The target is a HIT family protein from an unclassified Spiroplasma.

Target sequence: MHEQSCLFCKIILHEIPSHIIYEDEHTIAFLDIMPLDKGHTLVIPKIHSTNFINTNDDIISFVNITAKKVAKQIEVQLNTSAFNFISNNGILAGQTIEHYHLHIIPKYSSHSGLQLPKSQMVVDSKELTTLQKNLNLVKKRIPNKI

Starting minibinder sequence: RMLTLDELEGAIEALIEELRRKPDPEDAANAVRLFEGLLATVREVMADVRRNGLDPAETRYDQLPEDKLERIMRAFMAAAAQ

The structures and the direction of every change in binding are computed predictions, and none has been checked by measurement.

## Round 1: M2Y

After M2Y, the binder is predicted to bind about as before. Its Met2, in the N-terminal loop, lies against target Glu15 and Pro17. Tyrosine keeps both and extends to His14 and Ile16 of the same target loop. The wider footprint brings no evident gain, and the starting design remains the current lead.

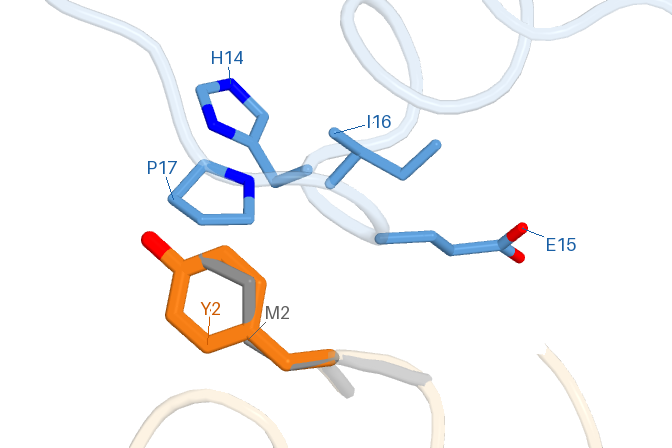
M2Y, with the old side chain in gray, the new one in orange, and target His14, Glu15, Ile16 and Pro17 in blue. Throughout, dashed lines are the polar contacts of just the one model drawn; the text follows the consensus of the predictions, so the two can differ.

## Round 2: M2S

The M2S variant has lower predicted affinity than the current lead. Serine loses target Pro17 and only grazes His14 and Glu15. Since methionine and tyrosine do about equally well, this position probably needs enough side chain to cover the target loop, whatever its exact shape. Met2 stays.

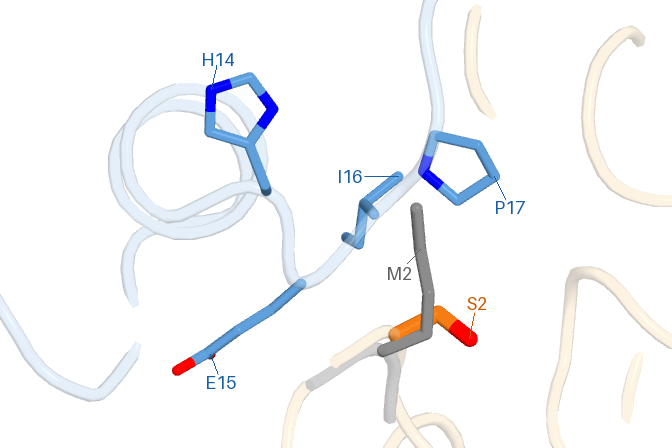
M2S beside target His14, Glu15, Ile16 and Pro17.

## Round 3: A81H

The predicted effect of A81H on binding is strongly unfavorable. Ala81, in the binder's C-terminal tail, touches target Leu42. Histidine instead hydrogen-bonds to target Asp32 and His40 and reaches Leu36. Meanwhile, binder Arg74 loses target Ile33, and binder Met77 loses target Phe30. Making room for the ring may unsettle the preceding helix, and the swap is dropped.

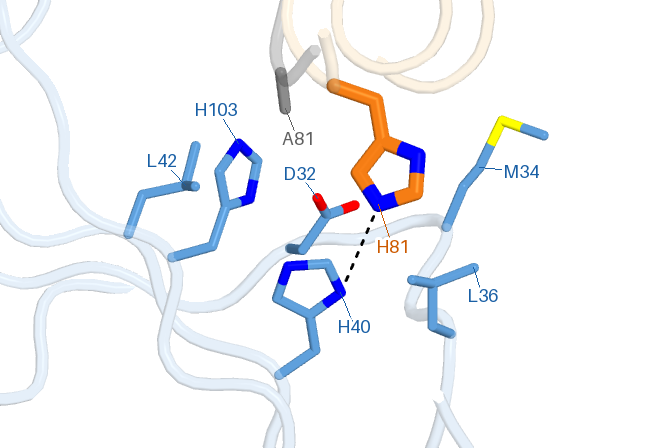
A81H among target Asp32, Met34, Leu36, His40, Leu42 and His103.

## Round 4: A79T

Under A79T, binding is predicted to be severely impaired. Ala79, near the end of the binder's third helix, hydrogen-bonds through its backbone to target Thr96. The variant cannot be placed reliably on the target, so there are no new contacts to interpret. Threonine branches close to the backbone and generally suits helices poorly, which may contribute. Ala79 is kept.

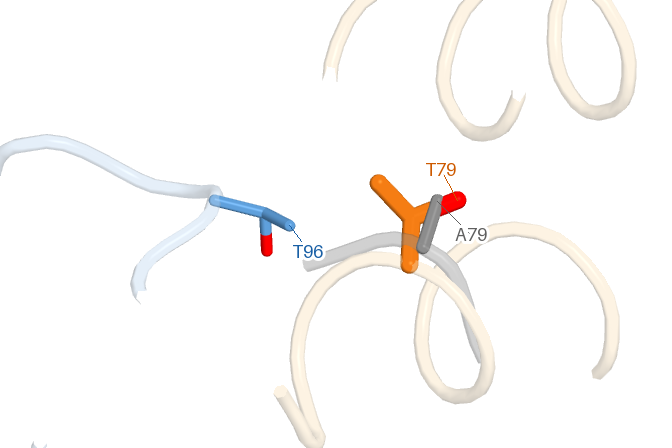
A79T next to target Thr96.

## Round 5: A79H

Here we examine A79H, which greatly diminishes predicted binding. Again the bound arrangement is uncertain, leaving the fate of the bond to target Thr96 unknown. Histidine lacks threonine's branching, so the simpler inference from both swaps is that a larger side chain does not fit where the backbone runs so close to the target. The current lead is unchanged.

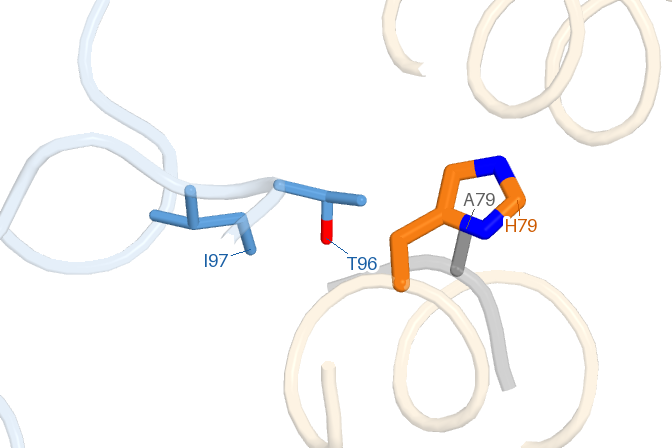
A79H next to target Thr96 and Ile97.

## Round 6: L3N

After L3N, the binder is expected to bind much more loosely. Leu3, in its N-terminal loop, rests against target Lys10 and Glu15 and shares a main-chain hydrogen bond with Glu15. The variant gives no trustworthy model of the complex. Asparagine is close to leucine in size but polar, and may be a poor partner for the aliphatic stems of those charged residues. Leu3 stays.

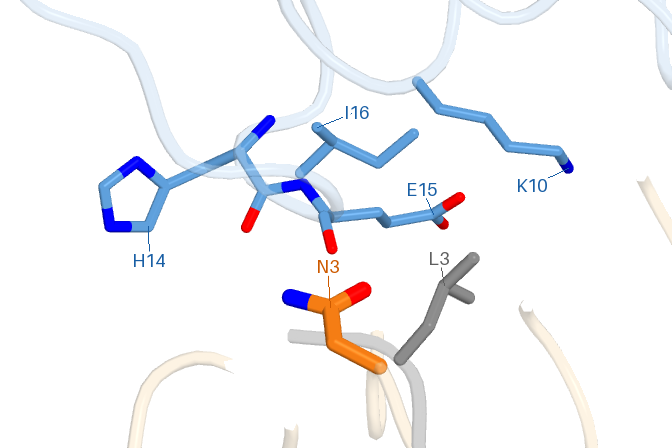
L3N laid onto the earlier design's pose, with target Lys10, His14, Glu15 and Ile16.

## Round 7: L3G

The L3G variant has far lower predicted affinity than the current lead. Its placement is also unreliable, so only general chemistry can guide us. Glycine could still form the main-chain bond to target Glu15, but it offers no side chain to bury and makes a loop more flexible. It is not carried forward.

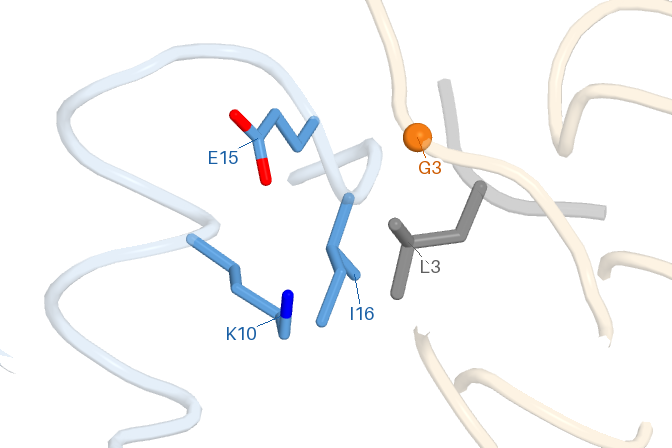
L3G near target Lys10, Glu15 and Ile16.

## Round 8: A28S

The predicted effect of A28S on binding is essentially nil. Ala28, in the binder's second helix, only brushes target Ile91, and serine does the same. Its hydroxyl finds no partner on the target, as might be expected at the margin of an interface. The current lead keeps alanine.

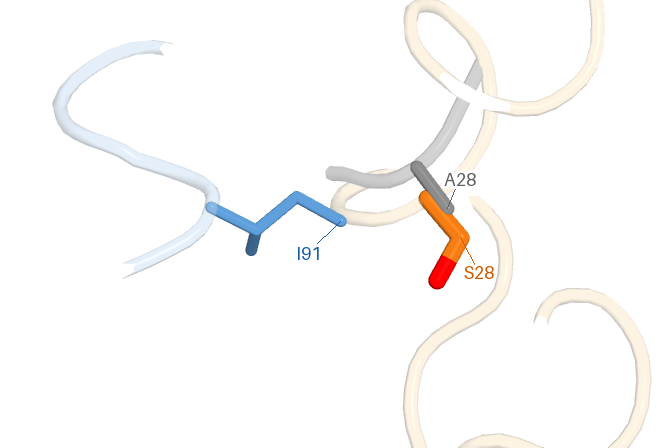
A28S near target Ile91.

## Round 9: A81S

Under A81S, predicted binding is improved. The binder's tail trades alanine's contact with target Leu42 for a hydrogen bond to target Asp32. Histidine reaches that carboxylate too, but serine does so without costing the third helix any contacts, which suggests that the site suits a compact hydrogen-bond donor. This variant becomes the current lead.

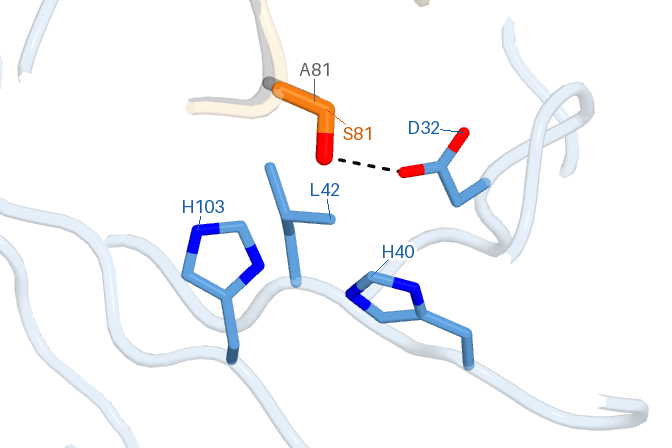
A81S among target Asp32, His40, Leu42 and His103.

## Round 10: L3Q

Here the swap is L3Q, and predicted binding is greatly diminished by it. Glutamine keeps leucine's contacts with target Lys10 and Glu15, retains the main-chain bond, and adds a hydrogen bond to Lys10. The contacts therefore do not explain the loss. Taken with asparagine and glycine, the result suggests that hydrophobic character matters here, and binder Leu3 is retained.

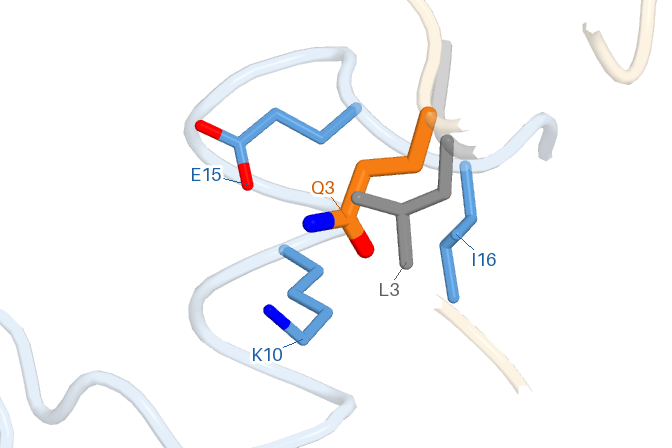
L3Q beside target Lys10, Glu15 and Ile16.

## Round 11: R74Y

After R74Y, the binder is predicted to bind more loosely. Arg74, on its third helix, lies across target Ile33 and Met34, and tyrosine touches the same pair. One turn along, however, binder Met77 loses contact with target Met34. A rigid ring may adapt to this hydrophobic patch less well than arginine's flexible chain. Arg74 stays.

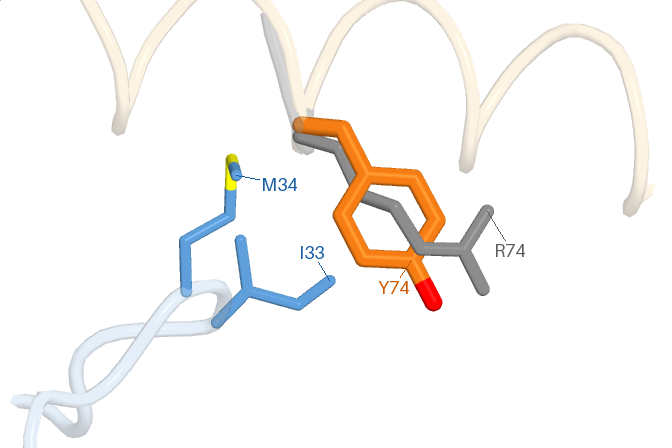
R74Y against target Ile33 and Met34.

## Round 12: P23H

The P23H variant has higher predicted affinity than the current lead. Pro23, in the loop between the binder's first two helices, makes no consistent contact with the target. Histidine leans on target Ile91 and hydrogen-bonds to target Glu98. With a flat face and polar edges, imidazole can serve both neighbors, which plausibly accounts for the gain. His23 joins Ser81 in the current lead.

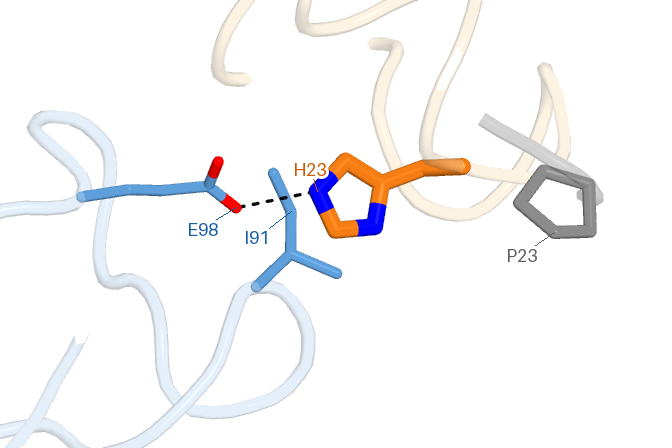
P23H with target Ile91 and Glu98.

## Round 13: F76Y

The predicted effect of F76Y on binding is strongly unfavorable. Phe76, on the binder's third helix, sits among target Leu7, Phe8 and Ile11. Tyrosine keeps Ile11, leaves the other two for target Ile16, and hydrogen-bonds to the backbone of target Pro17. Binder Arg74 and Met77 also lose target Met34. Satisfying the hydroxyl seems to draw the ring out of its hydrophobic seat, and the swap is set aside.

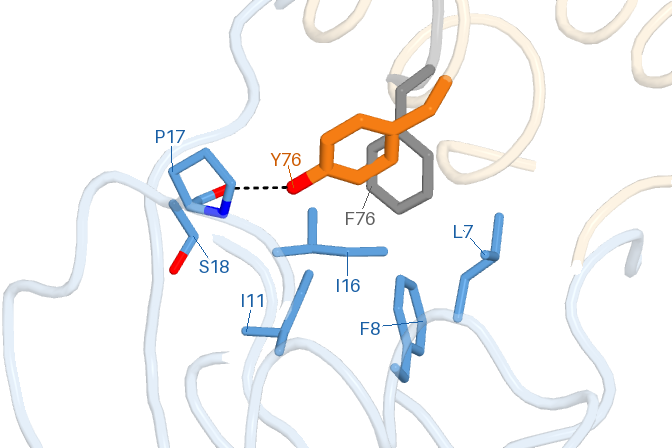
F76Y among target Leu7, Phe8, Ile11, Ile16, Pro17 and Ser18.

## Round 14: S81N

Under S81N, predicted binding is impaired. Asparagine preserves serine's hydrogen bond to target Asp32, lies against that residue, and adds a bond to the backbone of target Met34. The contacts alone would not suggest a loss. As with histidine, the larger polar group may cost more to accommodate and strip of water than its bonds repay. Ser81 stays in the binder.

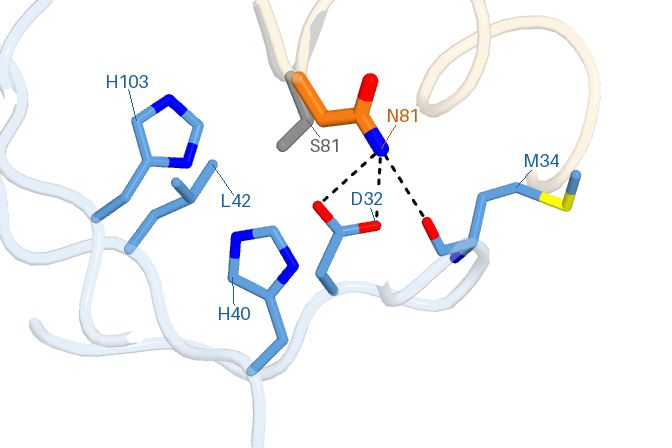
S81N among target Asp32, Met34, His40, Leu42 and His103.

## Round 15: L15Y

Here we examine L15Y, which leaves predicted binding about the same. Leu15, on the binder's first helix, touches target Leu7. Tyrosine keeps that contact, reaches target Thr96 and Ile97, and hydrogen-bonds to the target backbone at Thr96 and Glu98. Elsewhere, binder Phe35 gains target Leu7 while binder Leu3 loses target Lys10. The cost of fitting so long a side chain may cancel the gains, and the swap is not kept.

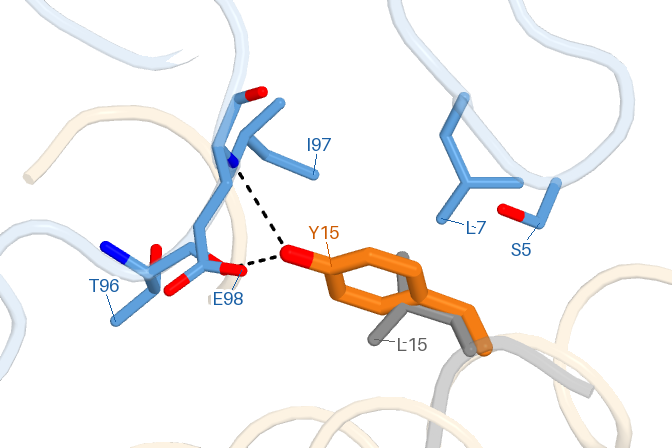
L15Y with target Ser5, Leu7, Thr96, Ile97 and Glu98.

## Round 16: L15H

After L15H, the binder is predicted to bind tighter. Histidine keeps leucine's contact with target Leu7, adds Ile97, and hydrogen-bonds to the backbone of target Thr96. Binder Phe35 and Leu3 respond as they do to tyrosine, but now binder Phe76 also gains target Ile16, and binder Met77 gains target Leu42. The smaller ring may bridge the target surface while letting the third helix settle more closely. His15 enters the current lead.

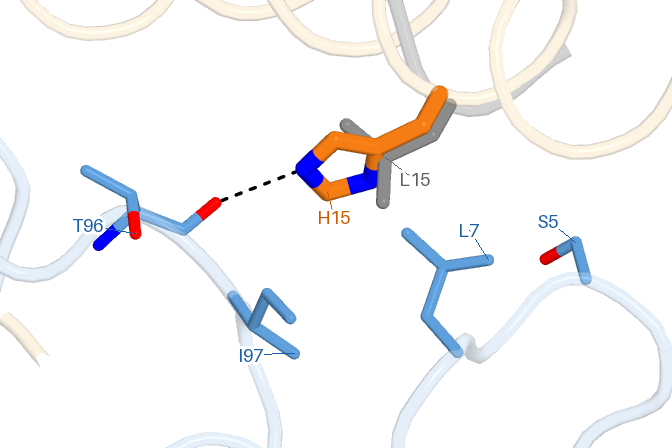
L15H with target Ser5, Leu7, Thr96 and Ile97.

## Round 17: F76L

The F76L variant has lower predicted affinity than the current lead. Binder Phe76 now contacts target Leu7, Phe8, Ile11 and Ile16, whereas leucine only skims Leu7 and Ile16. Binder His15 also loses target Leu7, and binder Met77 loses target Leu42. Leucine is suitably nonpolar but appears too small to fill the site, so Phe76 remains.

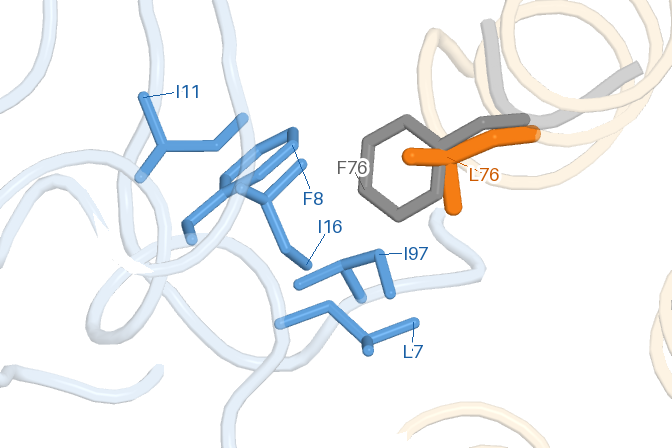
F76L among target Leu7, Phe8, Ile11, Ile16 and Ile97.

## Round 18: Y61L

The predicted effect of Y61L on binding is favorable. Tyr61, in the loop before the binder's third helix, covers target Ile16 and Pro17, while leucine touches only Pro17. Binder Leu69 now meets Pro17 as well, and binder Met73 exchanges target His19 for Ile16. The smaller side chain may let its neighbors close around this hydrophobic stretch of loop. The swap is kept.

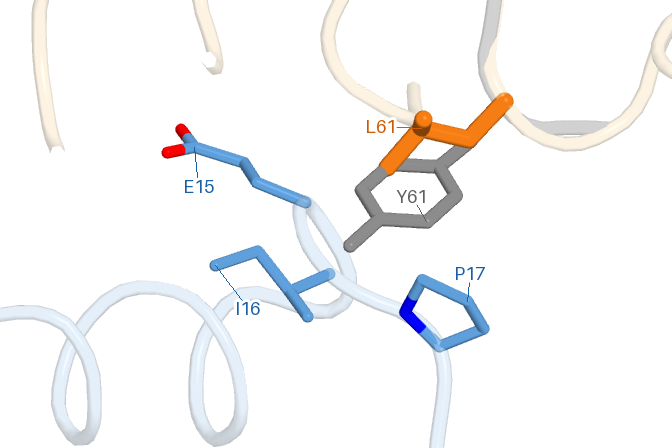
Y61L beside target Glu15, Ile16 and Pro17.

## The final design

The best design of the series carries L15H, P23H, Y61L and A81S. It is predicted to bind far better than the starting design, and its interface is modelled with confidence.

Final sequence: RMLTLDELEGAIEAHIEELRRKHDPEDAANAVRLFEGLLATVREVMADVRRNGLDPAETRLDQLPEDKLERIMRAFMAAASQ

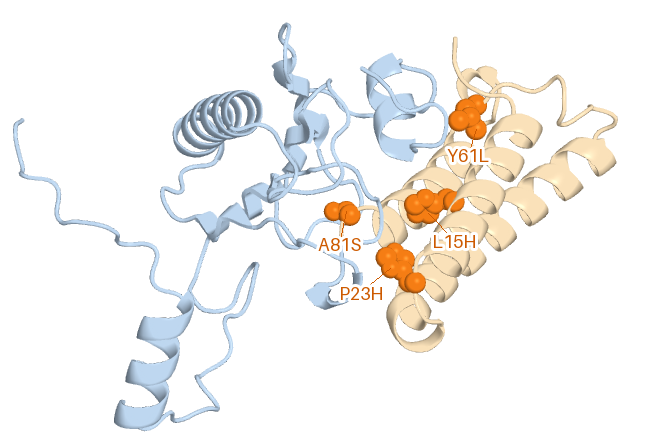
The whole final complex, with the target in pale blue, the binder in pale orange, and side chains that differ from the start as orange spheres.

## What this target wants

The predictions favor a largely hydrophobic face on the binder's third helix. Phenylalanine at 76 suits target Leu7, Ile11 and Ile16 better than the smaller leucine or the more polar tyrosine. Arginine at 74 is preferred to tyrosine over target Ile33 and Met34, and position 79 does best as alanine, with its backbone bonded to target Thr96. Binder Phe35, Met73, Met77 and Ala80 supply further nonpolar contacts, though no swap tests them.

At the binder's N-terminus, the models favor leucine at 3 over polar amides or glycine, and a sizable residue such as methionine or tyrosine at 2. Leucine is preferred to tyrosine at 61, beside target Pro17.

Polar groups are favored where they reach a partner without apparent crowding: binder His15 at the backbone of target Thr96, binder His23 at target Glu98, and binder Ser81 at target Asp32. The predictions argue against adding hydrogen bonds for their own sake, since glutamine at 3, tyrosine at 76, and histidine or asparagine at 81 all make new ones and are all expected to weaken binding.